# Side-chain replacements in a nanobody against a DUF3791 protein

The target is a DUF3791 domain-containing protein from Bacillota: MSEQKKKIGFTVACVNEFAQQHNLSIQESFRYLFQFKGIAFIKENYEVEHTLDFGTIVEDLGILCRKNGGVL

The starting binder is a nanobody, numbered sequentially along its chain: QVQLQESGGGLVQAGGSLRLSCTTSGFTSSIASGSWFRQAPGEEREFVGAIRLDDGEKYYADSVKGRFTISRDNAKNTFYLQMNSLKTEDTAVYYCAALLIRRGSSGSNRLIYYWGQGTQVTVSS

All structures and effects described here are computed predictions about the interface, not measurements.

## CDR3 and the target's His22 to Tyr32 stretch

Q: Trial 1 makes Asn109Asp and Leu111Phe in the binder's CDR3. What happens?

A: A large loss of affinity is predicted, so the starting design remains the parent, the best design so far. In it, Asn109 hydrogen-bonds to the backbone of target His22 and Asn23, while Leu111 rests against target Leu24 and Tyr32. The variant cannot be placed reliably on the target. The new charge, the larger ring or both could be responsible.

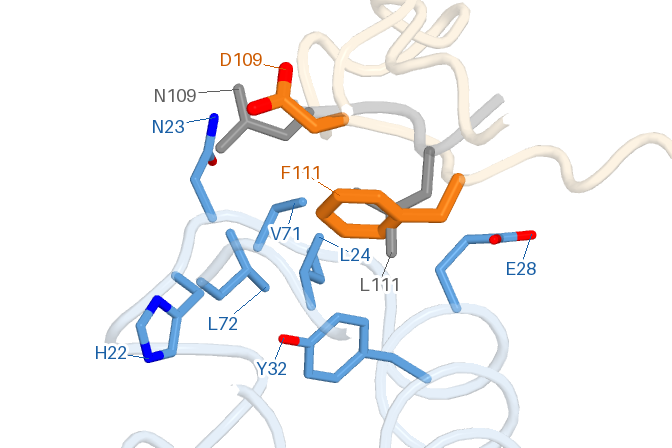
Binder Asn109Asp and Leu111Phe near target His22, Asn23, Leu24 and Tyr32, with old side chains gray, new ones orange and target residues blue. Only one of the repeated predictions is pictured each time, with dashes for its possible hydrogen bonds; the description keeps to bonds found in a majority of the models.

## CDR1 and CDR2 at the target's C-terminal end

Q: Trial 2 combines Ala32Tyr in the binder's CDR1 with Arg52Tyr in CDR2. How does it fare?

A: The pair is expected to reduce affinity and is dropped. Binder Ala32 has no steady contact, while Arg52 hydrogen-bonds to the backbone of target Val71 but lies near the like charge of target Arg66. With no dependable model of the variant complex, this trial cannot separate the effects of the tyrosines.

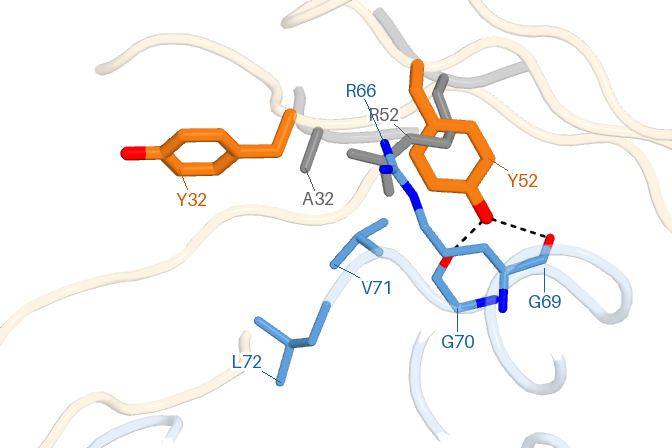
Binder Ala32Tyr and Arg52Tyr with target Arg66, Gly70 and Val71.

## The loops around target Leu24 and Val71

Q: What follows from Leu100Ala and Ser108Arg, both in CDR3, in trial 3?

A: Affinity shows a predicted gain, and this design becomes the parent. Binder Ser108 only grazes target Asn23, whereas the longer arginine lies along target Leu24 and Ser25 and hydrogen-bonds to the Leu24 backbone. Position 100 has no steady contact before or after. The new contacts suggest a role for arginine, but neither replacement is tested alone.

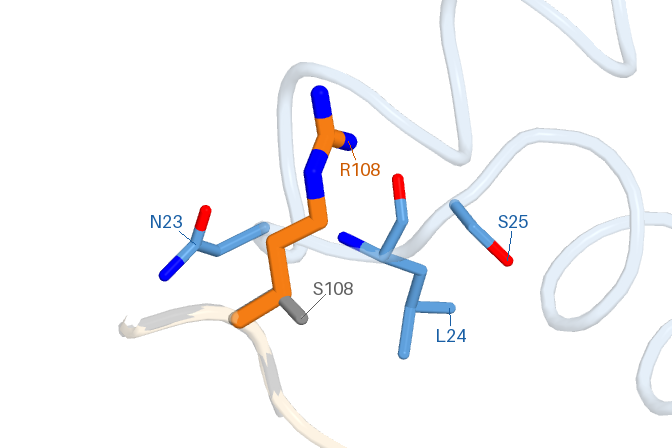
Binder Ser108Arg beside target Asn23, Leu24 and Ser25.

Q: Trial 4 places Ser33Tyr in CDR1. What is the effect?

A: It is expected to reduce affinity greatly, and the parent stays. The binder's small serine lightly touches target Gly69 and Val71. A tyrosine ring may not fit so close to that loop, although the variant yields no reliable binding geometry to confirm this.

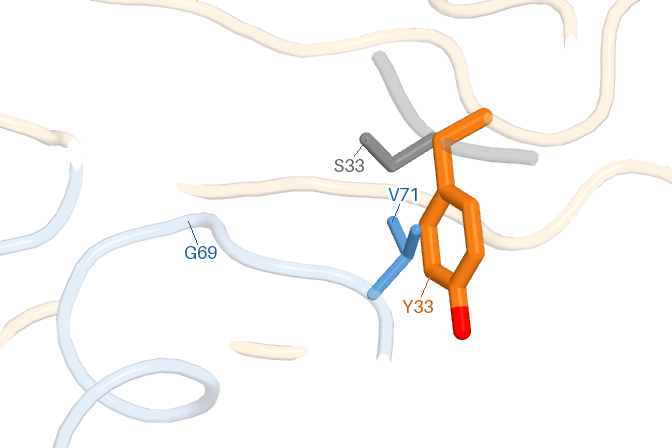
Binder Ser33Tyr beside target Gly69 and Val71.

Q: How does Leu99Arg in CDR3 compare with the parent in trial 5?

A: The predicted loss is large, and the replacement is discarded. Binder Leu99 sits against target Tyr32, Phe36 and Val71, a mostly nonpolar patch. The variant has no trustworthy placement, plausibly because a long, charged side chain is costly to bury there.

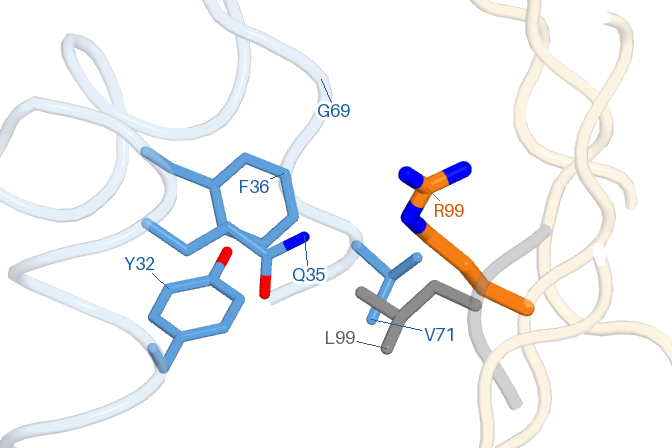
Binder Leu99Arg with target Tyr32, Phe36 and Val71.

Q: Trial 6 pairs Arg52Asp in CDR2 with Leu111Phe in CDR3. What results?

A: A large predicted loss leaves the parent unchanged. Aspartate would remove the repulsion between binder Arg52 and target Arg66, yet no convincing complex emerges. Binder Leu111 nestles against target Leu24 and Tyr32, and its backbone hydrogen-bonds to target Glu28. Phenylalanine also featured in trial 1, which casts suspicion on its bulk without isolating it.

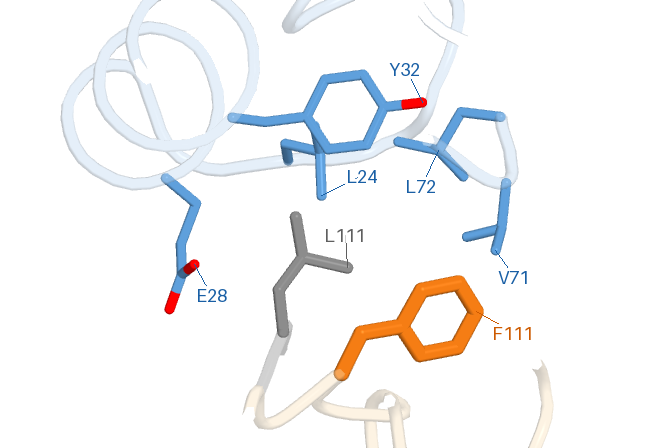
Binder Leu111Phe, overlaid on the parent's pose, with target Leu24, Glu28 and Tyr32.

## CDR3 residues 108 to 113, with CDR2

Q: Trial 7 makes Asn109Ser in CDR3. What does the shorter side chain do?

A: It is expected to reduce affinity, so asparagine stays. The main-chain hydrogen bond to target Asn23 survives, but the bond to the backbone of target His22 disappears. Serine is polar too, yet probably too short to reach where the amide does.

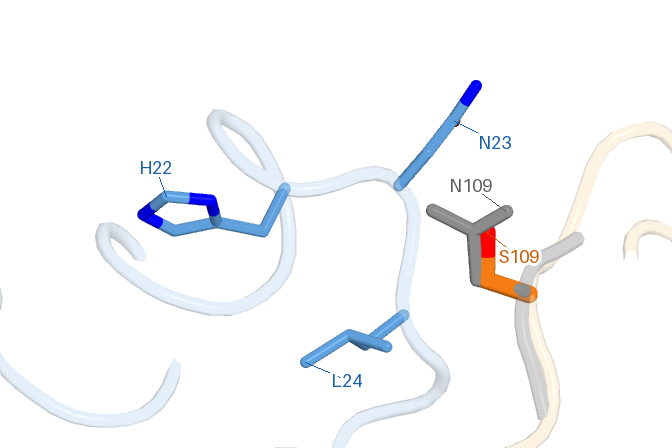
Binder Asn109Ser beside target His22, Asn23 and Leu24.

Q: What comes of Tyr113Thr, near the end of CDR3, in trial 8?

A: Predicted affinity is about unchanged, and the parent is retained. The binder's tyrosine leans on target Arg31, Gln35 and Phe36, while threonine merely brushes Gln35. The ring's contacts therefore seem to add little in this parent.

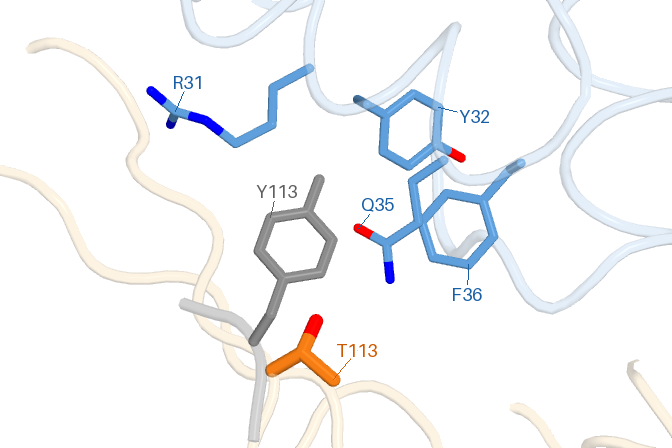
Binder Tyr113Thr with target Arg31, Gln35 and Phe36.

Q: Trial 9 makes Arg110Ala and Tyr113Gly in CDR3. How does the design respond?

A: It suffers a large predicted loss and is set aside. Binder Arg110 only skims target Glu28, and trial 8 suggests that the Tyr113 ring is dispensable, so the old contacts do not explain the result. The variant cannot be positioned with confidence. Glycine's flexibility or the missing arginine might unsettle the loop.

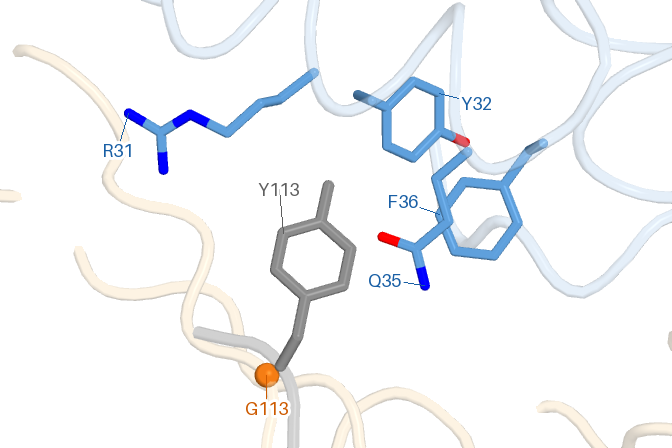
Binder Tyr113Gly with target Arg31, Gln35 and Phe36.

Q: Trial 10 joins Lys58Thr in CDR2 to Arg108Ser in CDR3. What is the outcome?

A: Together they are expected to reduce affinity sharply, and neither is kept. Serine probably cannot reproduce arginine's reach to target Leu24 and Ser25, though the variant's placement is uncertain. Binder Lys58 has no steady target contact, but its replacement could matter indirectly.

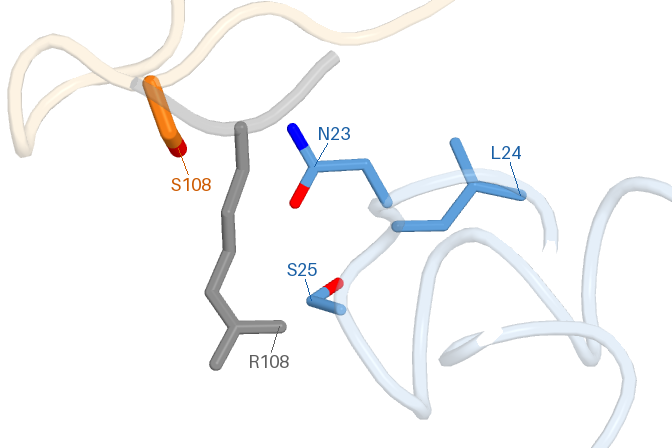
Binder Arg108Ser, overlaid on the parent's pose, with target Asn23, Leu24 and Ser25.

Q: In trial 11, what does Leu111Asp in CDR3 do?

A: It brings a large predicted loss, so leucine remains. No reliable complex is obtained. Aspartate would put a negative charge where leucine meets target Leu24 and Tyr32, and close to the acidic target Glu28. The site appears to need a nonpolar side chain.

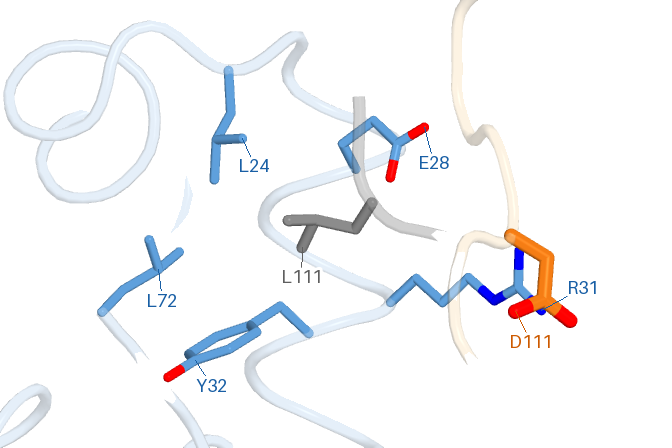
Binder Leu111Asp, overlaid on the parent's pose, with target Leu24, Glu28 and Tyr32.

Q: Trial 12 introduces Arg108Tyr in CDR3. How does a ring compare?

A: There is essentially no predicted change, and arginine is kept. Tyrosine gives up the hydrogen bond to the backbone of target Leu24 but spreads over target Asn23, Leu24 and Ser25. Covering this loop may matter more than carrying a positive charge.

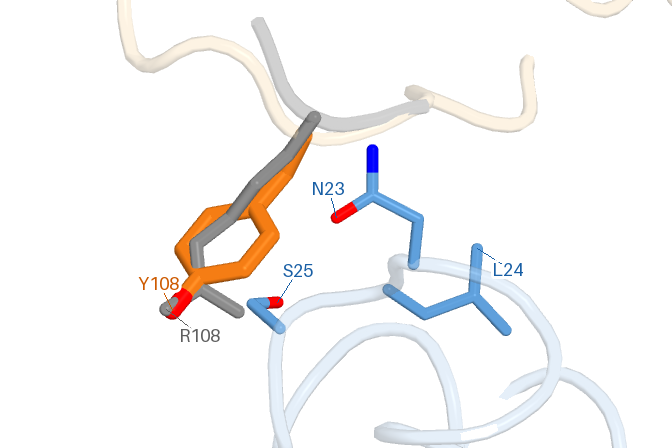
Binder Arg108Tyr beside target Asn23, Leu24 and Ser25.

Q: Trial 13 makes Asn109Tyr, one position further along CDR3. What happens there?

A: Affinity is predicted to fall steeply, and the parent stands. Binder Asn109 holds the backbone of target His22 and Asn23 through short-range, directional hydrogen bonds. The variant finds no dependable binding arrangement, perhaps because a bulky ring cannot mimic the amide and pushes the main chains apart.

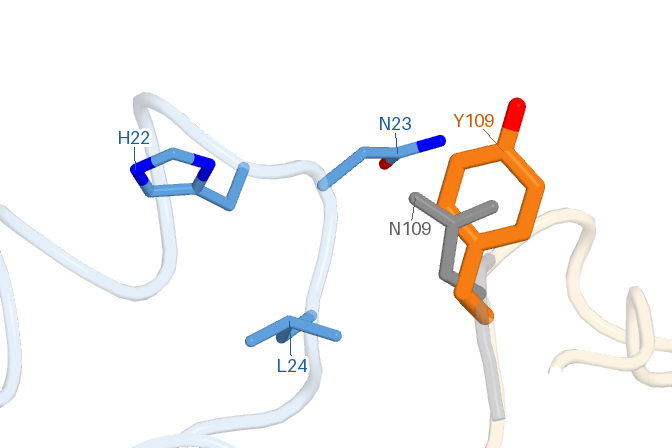
Binder Asn109Tyr beside target His22, Asn23 and Leu24.

Q: What is the effect of Tyr59Gln in CDR2 with Leu111Arg in CDR3, in trial 14?

A: The pair gives a large predicted loss and is not carried forward. It removes the binder ring lying against target Arg66 and Lys67, and brings a charge to the site formed by target Leu24 and Tyr32. The latter echoes trial 11, but the complex is too uncertain, and the replacements too entangled, to blame either alone.

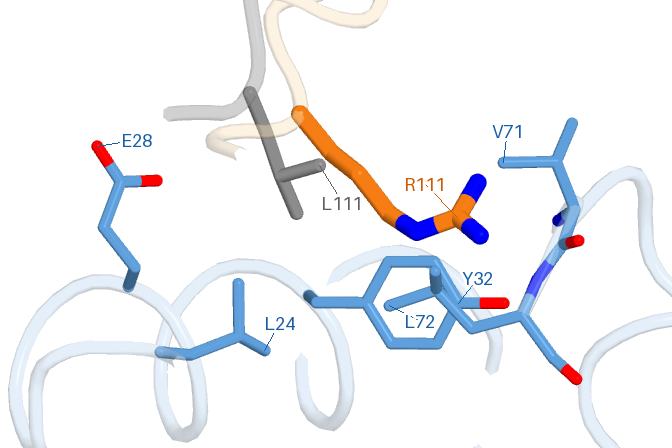
Binder Leu111Arg, overlaid on the parent's pose, with target Leu24, Glu28 and Tyr32.

## The start of CDR3 and target Val71

Q: Trial 15 makes Leu99Gly in CDR3. What does removing this side chain do?

A: It is expected to enhance affinity, and the variant becomes the parent. Glycine gives up leucine's packing against target Tyr32, Phe36 and Val71, keeping only a faint touch on Val71. Binder Ala32 also loses contact with target Val71, and binder Tyr113 with target Arg31.

In exchange, binder Arg52 hydrogen-bonds to the backbone of target Val71 and Leu72, and binder Leu111 reaches Leu72. Removing bulk may let the target's tail settle differently against the binder, which also fits the predicted loss with arginine at position 99.

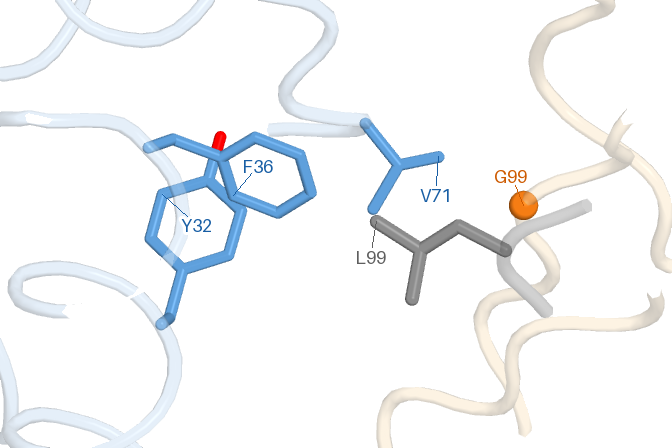
Binder Leu99Gly with target Tyr32, Phe36 and Val71.

Q: How does Ile101Phe, also in CDR3, fare in trial 16?

A: A large loss is predicted, so isoleucine stays. Binder Ile101 fits against target Val71, whereas phenylalanine hardly reaches it. Binder Ala32 regains its contact with Val71, hinting that the tail shifts. The flat ring may match valine less well than a branched chain does, though these modest changes do not fully explain the size of the loss.

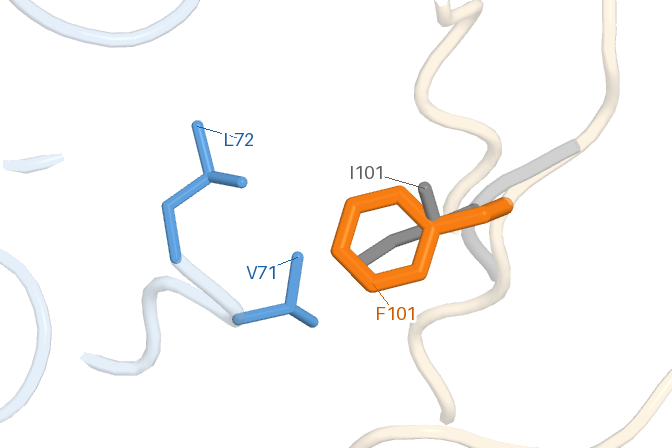
Binder Ile101Phe beside target Val71 and Leu72.

## CDR2 and target Arg66

Q: Trial 17 makes Arg52Tyr in CDR2 on its own. What results?

A: The result is a predicted gain, and the replacement enters the parent. Binder Arg52 hydrogen-bonds to the backbone of target Val71 and Leu72, but presses against the like-charged target Arg66. Tyrosine instead bonds to the backbone of target Arg66 and Gly70, and lies against those residues and Val71. Binder Asp54 and Asp55 now form salt bridges with Arg66, and binder Leu111 gains contact with Val71.

A neutral ring plausibly relieves the repulsion and frees Arg66 to pair with the acids. The predicted loss in trial 2 may thus reflect the accompanying Ala32Tyr or the different parent.

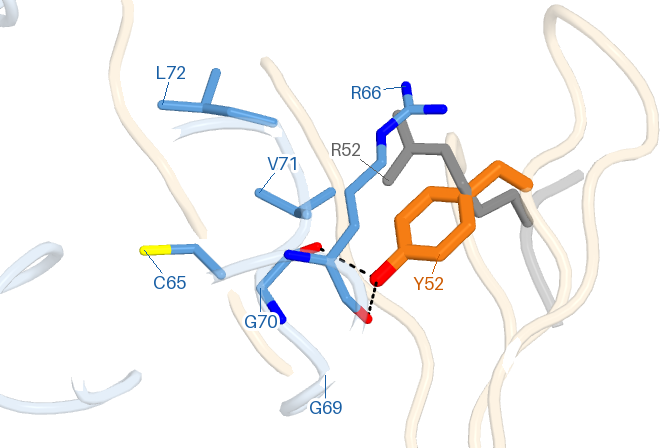
Binder Arg52Tyr with target Arg66, Gly70, Val71 and Leu72.

Q: Trial 18 makes Tyr52Ser at the same CDR2 position. How does it compare?

A: Serine is expected to reduce affinity greatly, and tyrosine is retained. The small side chain makes no steady target contact. The salt bridges from binder Asp54 and Asp55 vanish, as does the contact of binder Leu111 with target Val71. A new hydrogen bond from binder Tyr59 to target Arg66 does not compensate. Neutrality alone seems insufficient, and the ring probably helps to position Arg66 and the tail.

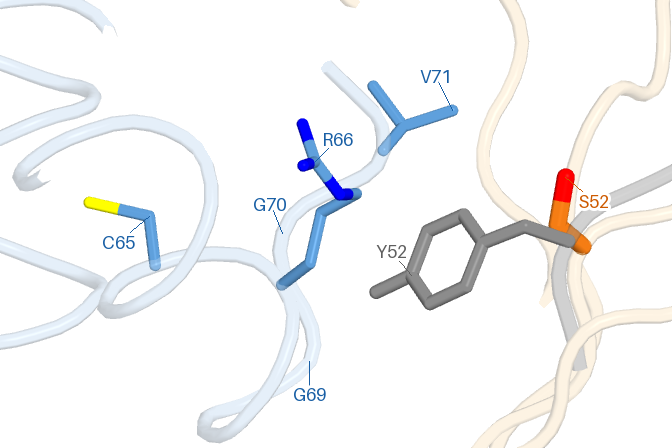
Binder Tyr52Ser with target Arg66, Gly70 and Val71.

## The whole interface

The best design overall comes from trial 17. It carries Arg52Tyr, Leu99Gly, Leu100Ala and Ser108Arg, with a confidently modelled interface and a large predicted gain over the start.

Its sequence is: QVQLQESGGGLVQAGGSLRLSCTTSGFTSSIASGSWFRQAPGEEREFVGAIYLDDGEKYYADSVKGRFTISRDNAKNTFYLQMNSLKTEDTAVYYCAAGAIRRGSSGRNRLIYYWGQGTQVTVSS

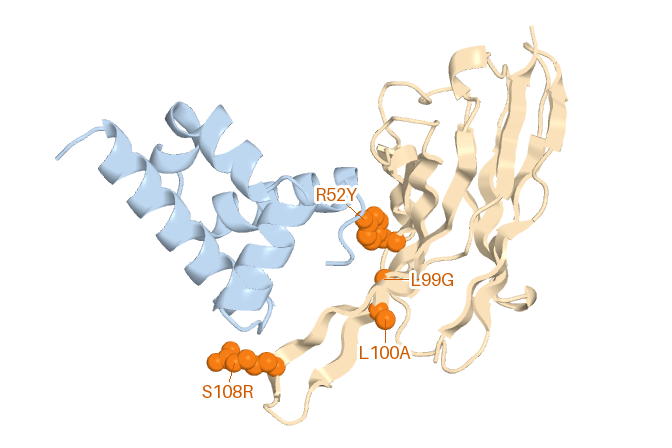
The final complex, with the target pale blue, the binder pale orange and the side chains that differ from the start as orange spheres.

At the target's C-terminal end, the predictions favor tyrosine at binder position 52, with Asp54 and Asp55 pairing with target Arg66. Binder Tyr59 and framework Phe47 lay aromatic rings along target Arg66 to Gly69. Around target Val71, the preferred binder residues are a small Ser33, a branched Ile101 and a space-saving Gly99.

Along target His22 to Tyr32, they favor the amide of binder Asn109 for backbone hydrogen bonding, an aliphatic Leu111, and a large residue at 108, either arginine or tyrosine. Binder position 113 tolerates threonine in an earlier parent, although its tyrosine meets target Phe36 and Val71 in the final design.

The predictions argue against aromatic rings at binder positions 33, 101 and 109, against charge at 99 and 111, and against shortening 52 or 109 to serine. Phenylalanine at 111 and glycine at 113 are also suspect, though each appears only alongside another replacement.